A single tyrosine, the only one in the chain, stands out from a helical surface otherwise rich in lysines and aliphatic side chains. The chain is bacterial bS20, a protein of the small ribosomal subunit, and the binder designed against it is a 114-residue nanobody. Structures and outcomes here are all computed, and every statement about binding comes from a prediction of the interface, with nothing measured.

Target sequence: MANTKTAKKQILVSRRNQERNVHFKTMLKTSIKKARTAMAGEDKEAAKAALDAAVKRIYKSATKRLIKKQNASRKVSRLMLAFNRQFGEKAEA

Starting nanobody: QVQLVESGGGLVQVGGSLRLSCVVSGSISRLLLIGWYRQAPGKRREMVADIMLFGTTSYAGSVKGRFTISRDNAKKTSYLQMNNVKPEDTGVYYCRLLNPGDYWGQGTQVTVSS

Structure prediction before any mutation:
């Protein structure tokens, strides 16, 4: 009886944690997509703001252990390369 | 390994100004997210301000308009300019770096006297 109550509580906690993690991972994907969309436009300042927001989300996700630190570093590096391709390589001669 | 060293704390009069510095050293190529936090005795540590790679800033409501966070990427340094200080600003101020590790400095004491 006592073990059954404890097992039911552990199942409920596990489901709640899984649902919260899915929510945070969706928000991370959305923030990265918004940054890539902004980088496809011509407004460099909007792209900077969106990139800052995405980088913040990526590192907070790593702090919450939703992604590994190495994965977070790779995601940030790829976003920075994309930004530089769009705006850094278009410097006026 | 990465070290964060805060400096510039001390005694300041109500309404006065103080500038804190956080120097980052060690195996790190750039500063990504830098934040300043503070802790008064008996209270939990709270966010004061942060600044992102491209300069996007956020502030706690209690300090907005009075404090300014900035960064000098060449010196791997963040600054917290504290203006019009109030007694509630008293506490230990900590620098935090997310990159992608999570690093904290040792803290620097700020005491606002009336």
């Amino acid at each position: 009886m006592a073990n059954t109550k404890t097992a039911k509580k552990q199942i409920l906690v596990s489901r709640r944690n899984q649902e919260r993690n899915v929510h945070f991972k969706t928000m991370l994907k959305t923030s990265i997509k918004k940054a890539r969309t902004a980088m496809a436009g011509e407004d460099k300042e909007a792209a900077k703001a969106a990139l800052d927001a995405a980088v913040k989300r990526i590192y907070k996700s790593a702090t919450k252990r939703l992604i590994k630190k190495q994965n977070a570093s790779r995601k940030v590096s790829r976003l920075m390369l994309a930004f530089n391709r769009q705006f850094g390589e278009k410097a006026e001669a | 390994q990465v070290q964060l060293v805060e400096s510039g704390g001390g005694l300041v009069q109500v309404g006065g100004s103080l500038r804190l510095s956080c120097v980052v050293s060690g195996s790190i190529s750039r500063l990504l997210l830098i934040g300043w936090y503070r802790q008064a005795p008996g209270k939990r540590r709270e966010m004061v301000a942060d600044i992102m790679l491209f300069g996007t800033t956020s502030y706690a409501g209690s300090v907005k308009g009075r404090f300014t966070i900035s960064r000098d990427n060449a010196k791997k340094t963040s600054y917290l300019q504290m203006n019009n200080v109030k007694p509630e600003d008293t506490g230990v101020y900590y620098c935090r770096l997310l990159n992608p590790g999570d690093y904290w400095g040792q803290g620097t004491q700020v005491t606002v006297s009336s």

Numbering runs sequentially along each chain, without an antibody scheme. In the starting model, the target's Tyr59 is surrounded by the binder's Leu32 from CDR1 and Leu98 and Pro100 from CDR3. CDR2 supplies the rest. Its Asp50 forms a salt bridge with target Lys56, its Met52, Leu53 and Phe54 cover a largely nonpolar stretch of helix, and its Phe54 backbone and Thr56 hydrogen-bond to target Asp52. All mutations are in the binder. Each trial is built on and compared with the incumbent, the best design up to that point.

Trial 1 makes Met52His in CDR2 and Pro100Asp in CDR3, and computed binding goes down. Met52 lies across the target's Asp52, Val55 and Lys56, while Pro100 rests against its Tyr59 and Ser73. Both replacements are more polar and may cover these surfaces less well, but the variant has no reliable pose to check this against.

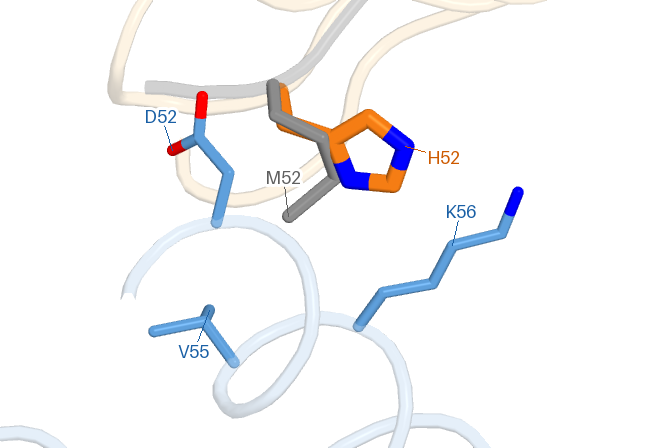
Met52His laid onto the earlier pose beside target Asp52, Val55 and Lys56, with the old side chain gray, the new one orange and target residues blue. These views use one predicted model apiece and draw its polar contacts as dashes; the description keeps to bonds found in a majority of the models.

Trial 2 pairs Gly55Pro in CDR2 with Gly101Asp in CDR3, a combination predicted to stabilize the complex. Gly101 only grazes target Lys69, whereas the aspartate forms a salt bridge with it. Pro55 stays as marginal to target Asp52 as the glycine, though it may stiffen the loop. The binder's Leu53 also gains a backbone hydrogen bond to Asp52, and its Leu32 reaches target Val55. The salt bridge is an appealing explanation, but neither mutation is tested alone. Both carry forward in the new incumbent.

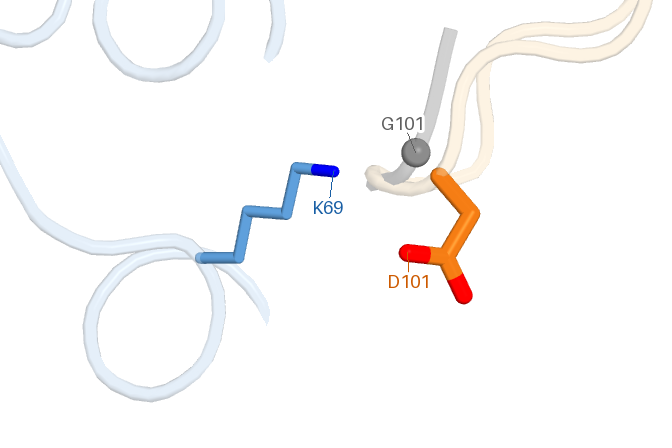
Gly101Asp beside target Lys69.

In trial 3, Asp50Asn and Phe54Leu, both in CDR2, have a negative predicted effect. The neutral Asn50 gives up the salt bridge to target Lys56 and finds no lasting partner. Phe54 sits among the target's Lys48, Leu51, Asp52 and Phe83, but the nanobody now docks differently, with Leu54 against Tyr59. Losing the charge, the ring or both seems to release CDR2 from its place.

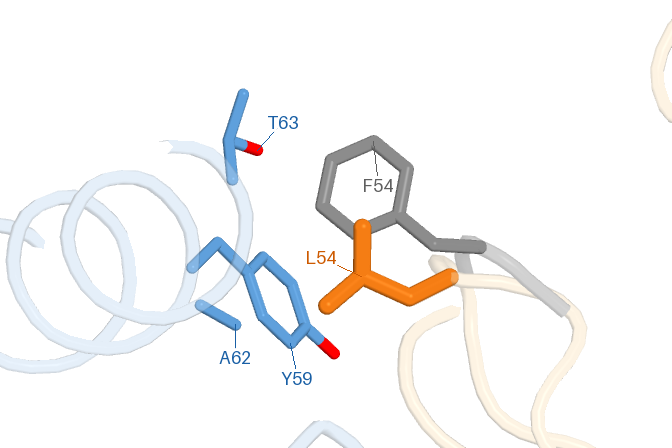
Phe54Leu near target Tyr59, Ala62 and Thr63, with the old binder laid onto the new pose.

Phe54Tyr and Pro100Met, in trial 4, are predicted to be very harmful. The first adds a hydroxyl to the ring that meets target Leu51 and Phe83. The second puts a flexible chain in place of a rigid proline, which in this incumbent touches target Tyr59, Lys69 and Ser73. No trustworthy pose emerges, so the cause stays open.

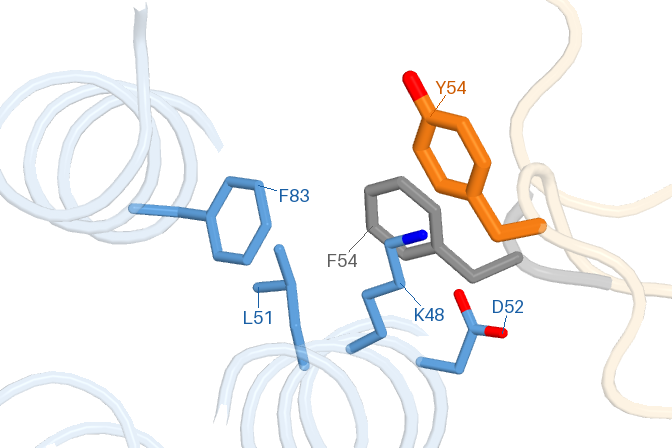
Phe54Tyr laid onto the earlier pose, with target Lys48, Leu51, Asp52 and Phe83.

Trial 5 changes CDR3 with Asn99Arg and Asp101Tyr, and computed binding falls sharply. Asn99 has only a glancing contact with target Tyr59, while Asp101 holds the salt bridge to Lys69. Together the mutations remove a negative charge and add a positive one near a lysine, a plausible mismatch, although the variant's placement is too uncertain to confirm it.

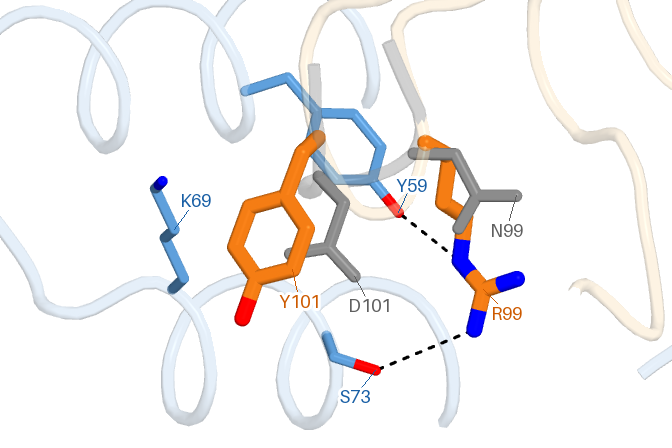
Asn99Arg and Asp101Tyr with target Tyr59, Lys69 and Ser73.

Asp50Gln with Phe54Ser, trial 6, is predicted to destabilize the complex severely. Glutamine cannot supply the charge that pairs with target Lys56, and serine has almost none of the nonpolar surface that phenylalanine offers to Leu51 and Phe83. The model cannot place this variant with confidence. The loss exceeds that of trial 3 at the same positions, perhaps because leucine there is at least hydrophobic.

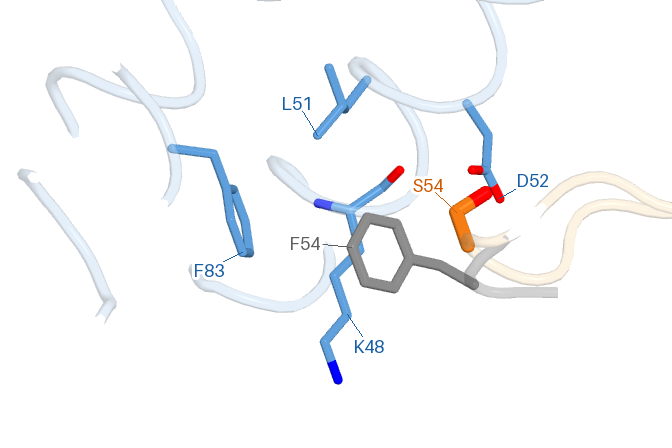
Phe54Ser laid onto the earlier pose, facing target Lys48, Leu51, Asp52 and Phe83.

For trial 7 the mutations are Met52Leu and Asp101Asn, which are predicted to be harmless, with no clear gain either. Leu52 keeps the contacts with target Asp52 and Lys56 but drops Val55, and Asn101 replaces the salt bridge to Lys69 with a hydrogen bond. The binder's Ser58 loses its hydrogen bond to Lys56, while its Arg30, Leu33 and Asn73 pick up contacts with target Ala93, Lys56 and Glu92, respectively. These gains may offset the losses, and the charge at binder position 101 appears dispensable in this setting. The incumbent stays.

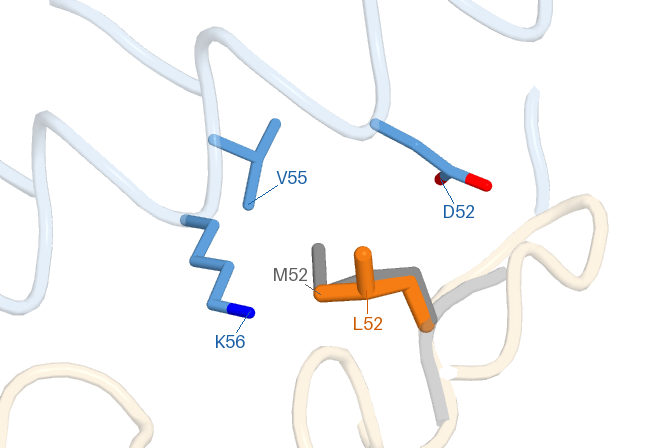
Met52Leu against target Asp52, Val55 and Lys56.

Trial 8 combines Phe54Leu with Ser58Arg, also in CDR2, and the predicted effect is negative. Ser58 hydrogen-bonds to target Lys56, whereas the arginine, which shares the lysine's charge, makes no consistent contact. As in trial 3, the pose changes and Leu54 ends up against target Tyr59. The repeat suggests that the phenylalanine ring helps fix the docking, though both trials also remove a bond to Lys56.

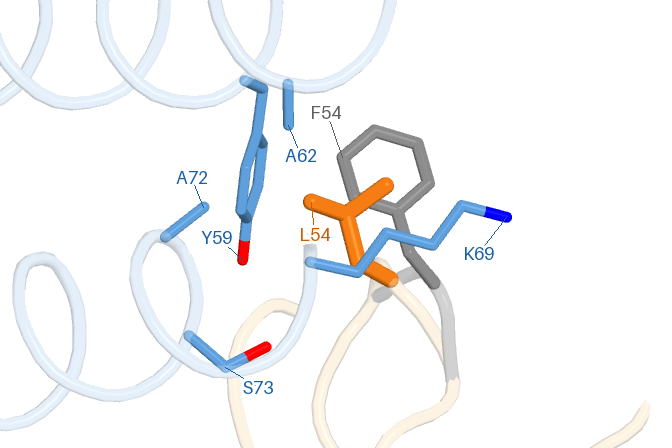
Phe54Leu with target Tyr59, Ala62, Lys69, Ala72 and Ser73, the old binder laid onto the new pose.

With Pro55Arg and Pro100Asp in trial 9, computed binding goes down. Arg55 hardly engages target Asp52, despite their opposite charges, and the backbone hydrogen bond from binder Leu53 to that residue disappears. Asp100 hydrogen-bonds to target Ser73 but gives up the proline's contacts with Tyr59 and Lys69. One exposed polar bond is probably poor compensation for covering an aromatic ring.

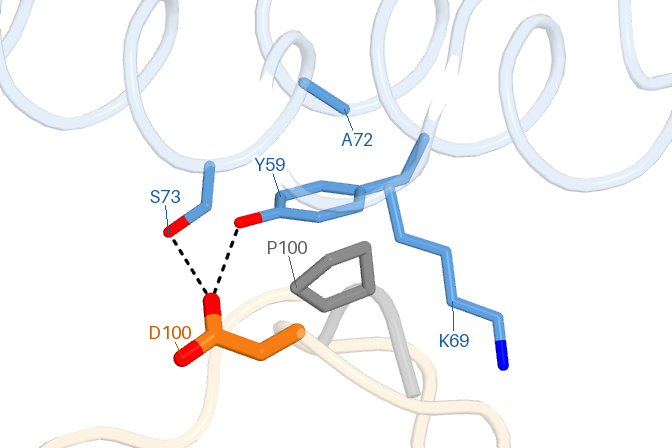
Pro100Asp among target Tyr59, Lys69, Ala72 and Ser73.

Trial 10 introduces Leu32Ile in CDR1 and Ser58Thr in CDR2, and the pair is predicted to be helpful. Ile32 stays against target Tyr59 but no longer reaches Val55, and Thr58 keeps the serine's hydrogen bond to Lys56. These contacts do not explain the gain. Both new side chains branch at the beta carbon, which could steady the local backbone, but that is conjecture. This variant becomes the incumbent.

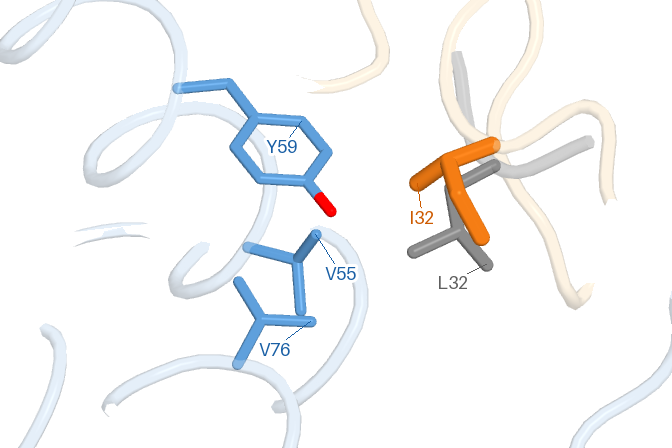
Leu32Ile near target Val55, Tyr59 and Val76.

Leu33Pro in CDR1 and Met52Asn make up trial 11, whose predicted effect is strongly negative. Leu33 merely brushes target Lys56, but proline removes a backbone NH and could distort the end of the loop. Asparagine is shorter and more polar than the methionine that spans target Asp52, Val55 and Lys56. With no dependable pose, either mutation could be responsible.

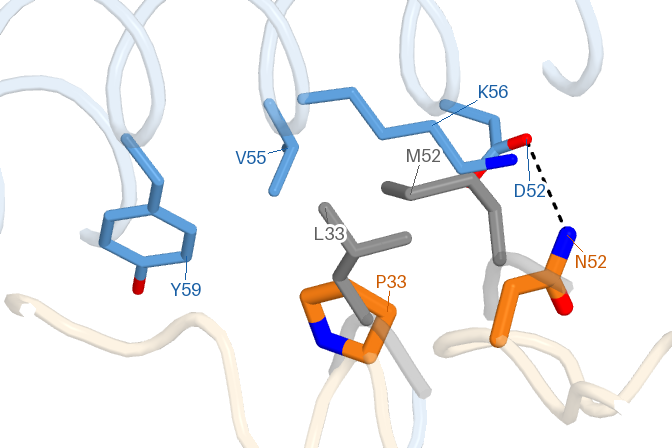
Met52Asn and Leu33Pro with target Asp52, Val55, Lys56 and Tyr59.

In trial 12, Met52Tyr and Asp101Gln send computed binding far down, and the docking is again unresolved. A rigid ring may not fit where methionine follows the target helix past Val55. Glutamine removes the salt bridge to Lys69, but so does the asparagine tolerated in trial 7, so lost charge alone is an unlikely explanation. The extra bulk of either replacement could matter.

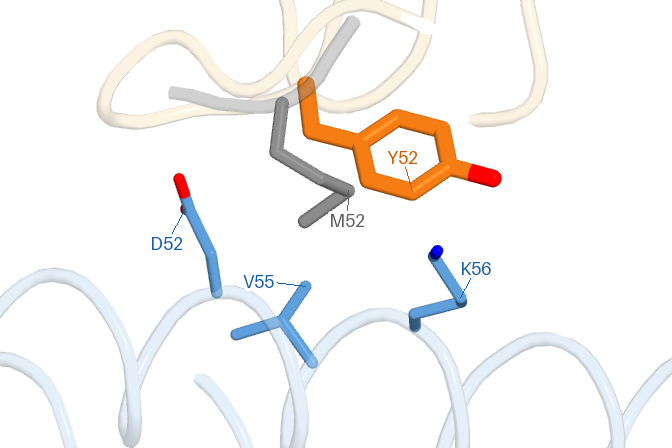
Met52Tyr beside target Asp52, Val55 and Lys56.

Trial 13 brings Leu53Glu in CDR2 and Asp101Leu, together predicted to be highly destabilizing to the complex. Leu53 touches target Met80 and bonds through its backbone to Asp52, so glutamate would put a charge beside a nonpolar side chain and near another acid. Leu101 can offer target Lys69 neither a salt bridge nor a side-chain hydrogen bond. Both look mismatched, though no convincing pose is found.

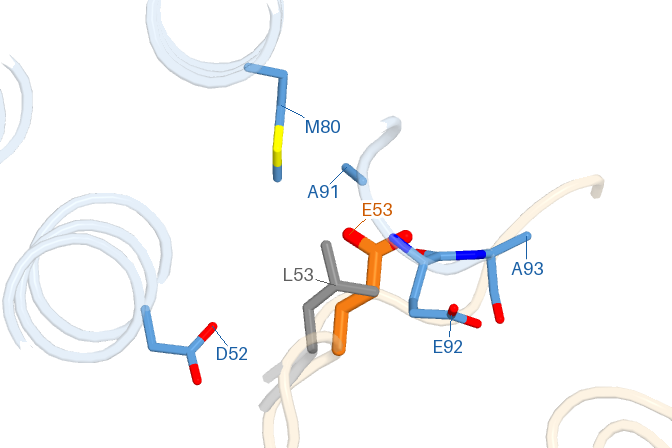
Leu53Glu laid onto the earlier pose, with target Asp52, Met80, Ala91, Glu92 and Ala93.

Leu53Tyr and Pro100Tyr follow in trial 14, and are predicted to do great harm. Large rings replace the leucine next to target Met80 and the compact proline against Tyr59. Crowding, or a less constrained CDR3, could account for the result, but the modelled arrangement is too doubtful to say.

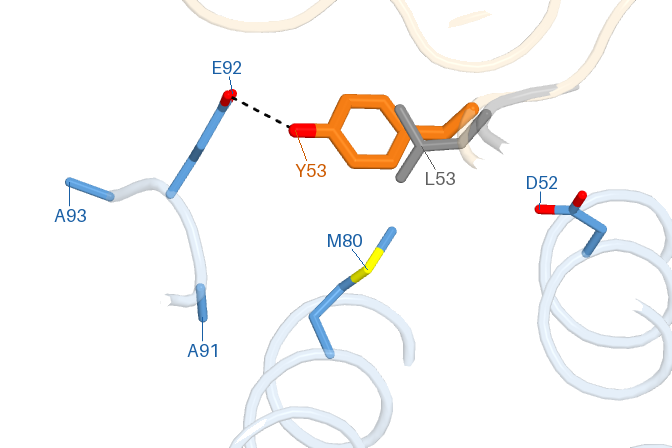
Leu53Tyr near target Asp52, Met80, Ala91, Glu92 and Ala93.

Trial 15 tests Ile32Phe with Asp50Lys, and computed binding drops steeply. Lys50 would set a positive charge opposite target Lys56, turning an attraction into a likely repulsion. Phe32 may also be too large for the space beside target Tyr59, where leucine and isoleucine both fit. The variant yields no credible pose that could distinguish the two.

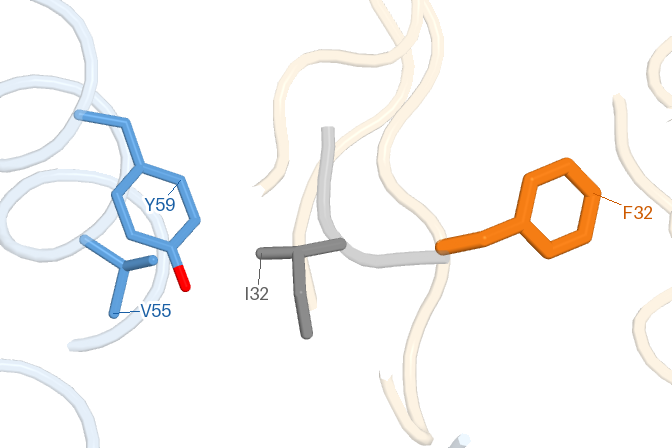
Ile32Phe laid onto the earlier pose, beside target Val55 and Tyr59.

Trial 16 joins Leu53Met with Pro55Arg, and computed binding goes up. Met53 retains the contact with target Met80 and adds Leu51 and Val55, although its backbone no longer bonds to Asp52. Arg55, like the proline, only skims target Asp52. The wider hydrophobic reach of a flexible, unbranched chain is the likelier source of the gain, but it is not isolated. Both mutations pass into the new incumbent, which also suggests that the loss in trial 9 owes more to Pro100Asp than to the arginine.

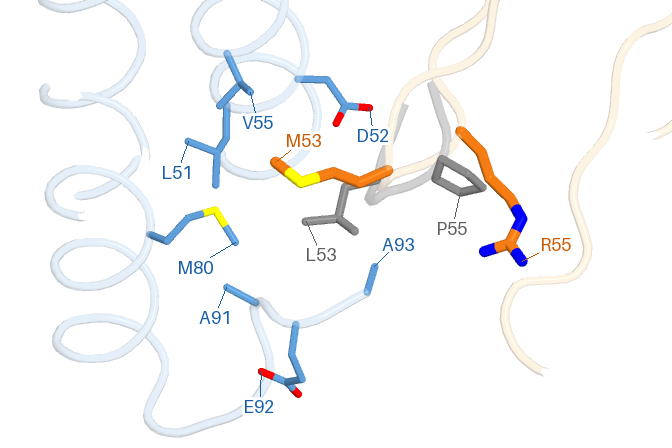
Leu53Met and Pro55Arg with target Leu51, Asp52, Val55 and Met80.

In trial 17, Phe54Tyr and Pro100Ile are predicted to be harmful. Tyr54 keeps the contacts with target Lys48, Leu51 and Asp52, including the backbone hydrogen bond, but exchanges Phe83 for Ala91 and hydrogen-bonds to the backbone of Glu92. Ile100 holds target Tyr59 and Lys69 and adds Ser73, while binder Leu98 loses its contact with target Thr63. The new contacts, some with a possibly mobile target tail, may not repay the loss of Phe83 or of the proline's rigidity.

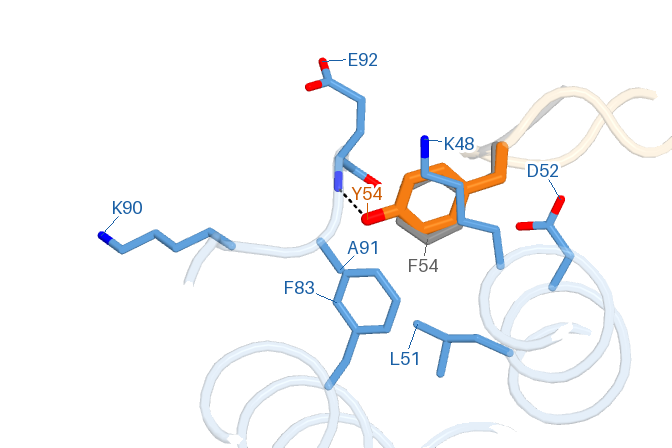
Phe54Tyr with target Lys48, Leu51, Asp52, Phe83, Ala91 and Glu92.

The best design overall is the incumbent from trial 16. It differs from the start by Leu32Ile, Leu53Met, Gly55Arg, Ser58Thr and Gly101Asp, has a confidently modelled interface, and is predicted to bind far better.

Final nanobody: QVQLVESGGGLVQVGGSLRLSCVVSGSISRLILIGWYRQAPGKRREMVADIMMFRTTTYAGSVKGRFTISRDNAKKTSYLQMNNVKPEDTGVYYCRLLNPDDYWGQGTQVTVSS

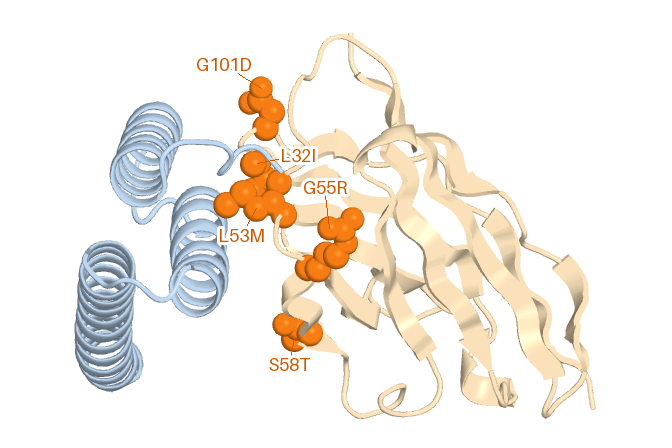
The whole final complex, with the target pale blue, the binder pale orange and side chains that differ from the start as orange spheres.

The predictions favor a binder whose CDR2 covers the target's hydrophobic patch of Leu51, Val55, Met80 and Phe83. That means phenylalanine at binder position 54, methionine ahead of leucine at 53, and methionine or leucine at 52. Around target Tyr59 they favor compact nonpolar side chains, namely the binder's Ile32, Leu98 and Pro100. Polar partners complete the interface: Asp50 and Thr58 for target Lys56, Thr56 for target Asp52, and aspartate, or possibly asparagine, at 101 for target Lys69. Binder position 55 contributes little direct contact and accepts quite different residues.

Since the mutations all come in pairs, the cautions are inferences too. The predictions argue against replacing the binder's Phe54, Pro100 or Asp50, against aromatic or polar residues at 52 and 53, against larger side chains at 32 and 101, and against new positive charge facing the target's lysines. One such pairing persists in the final model, binder Arg96 close to target Lys60, and the effect of relieving it is untested.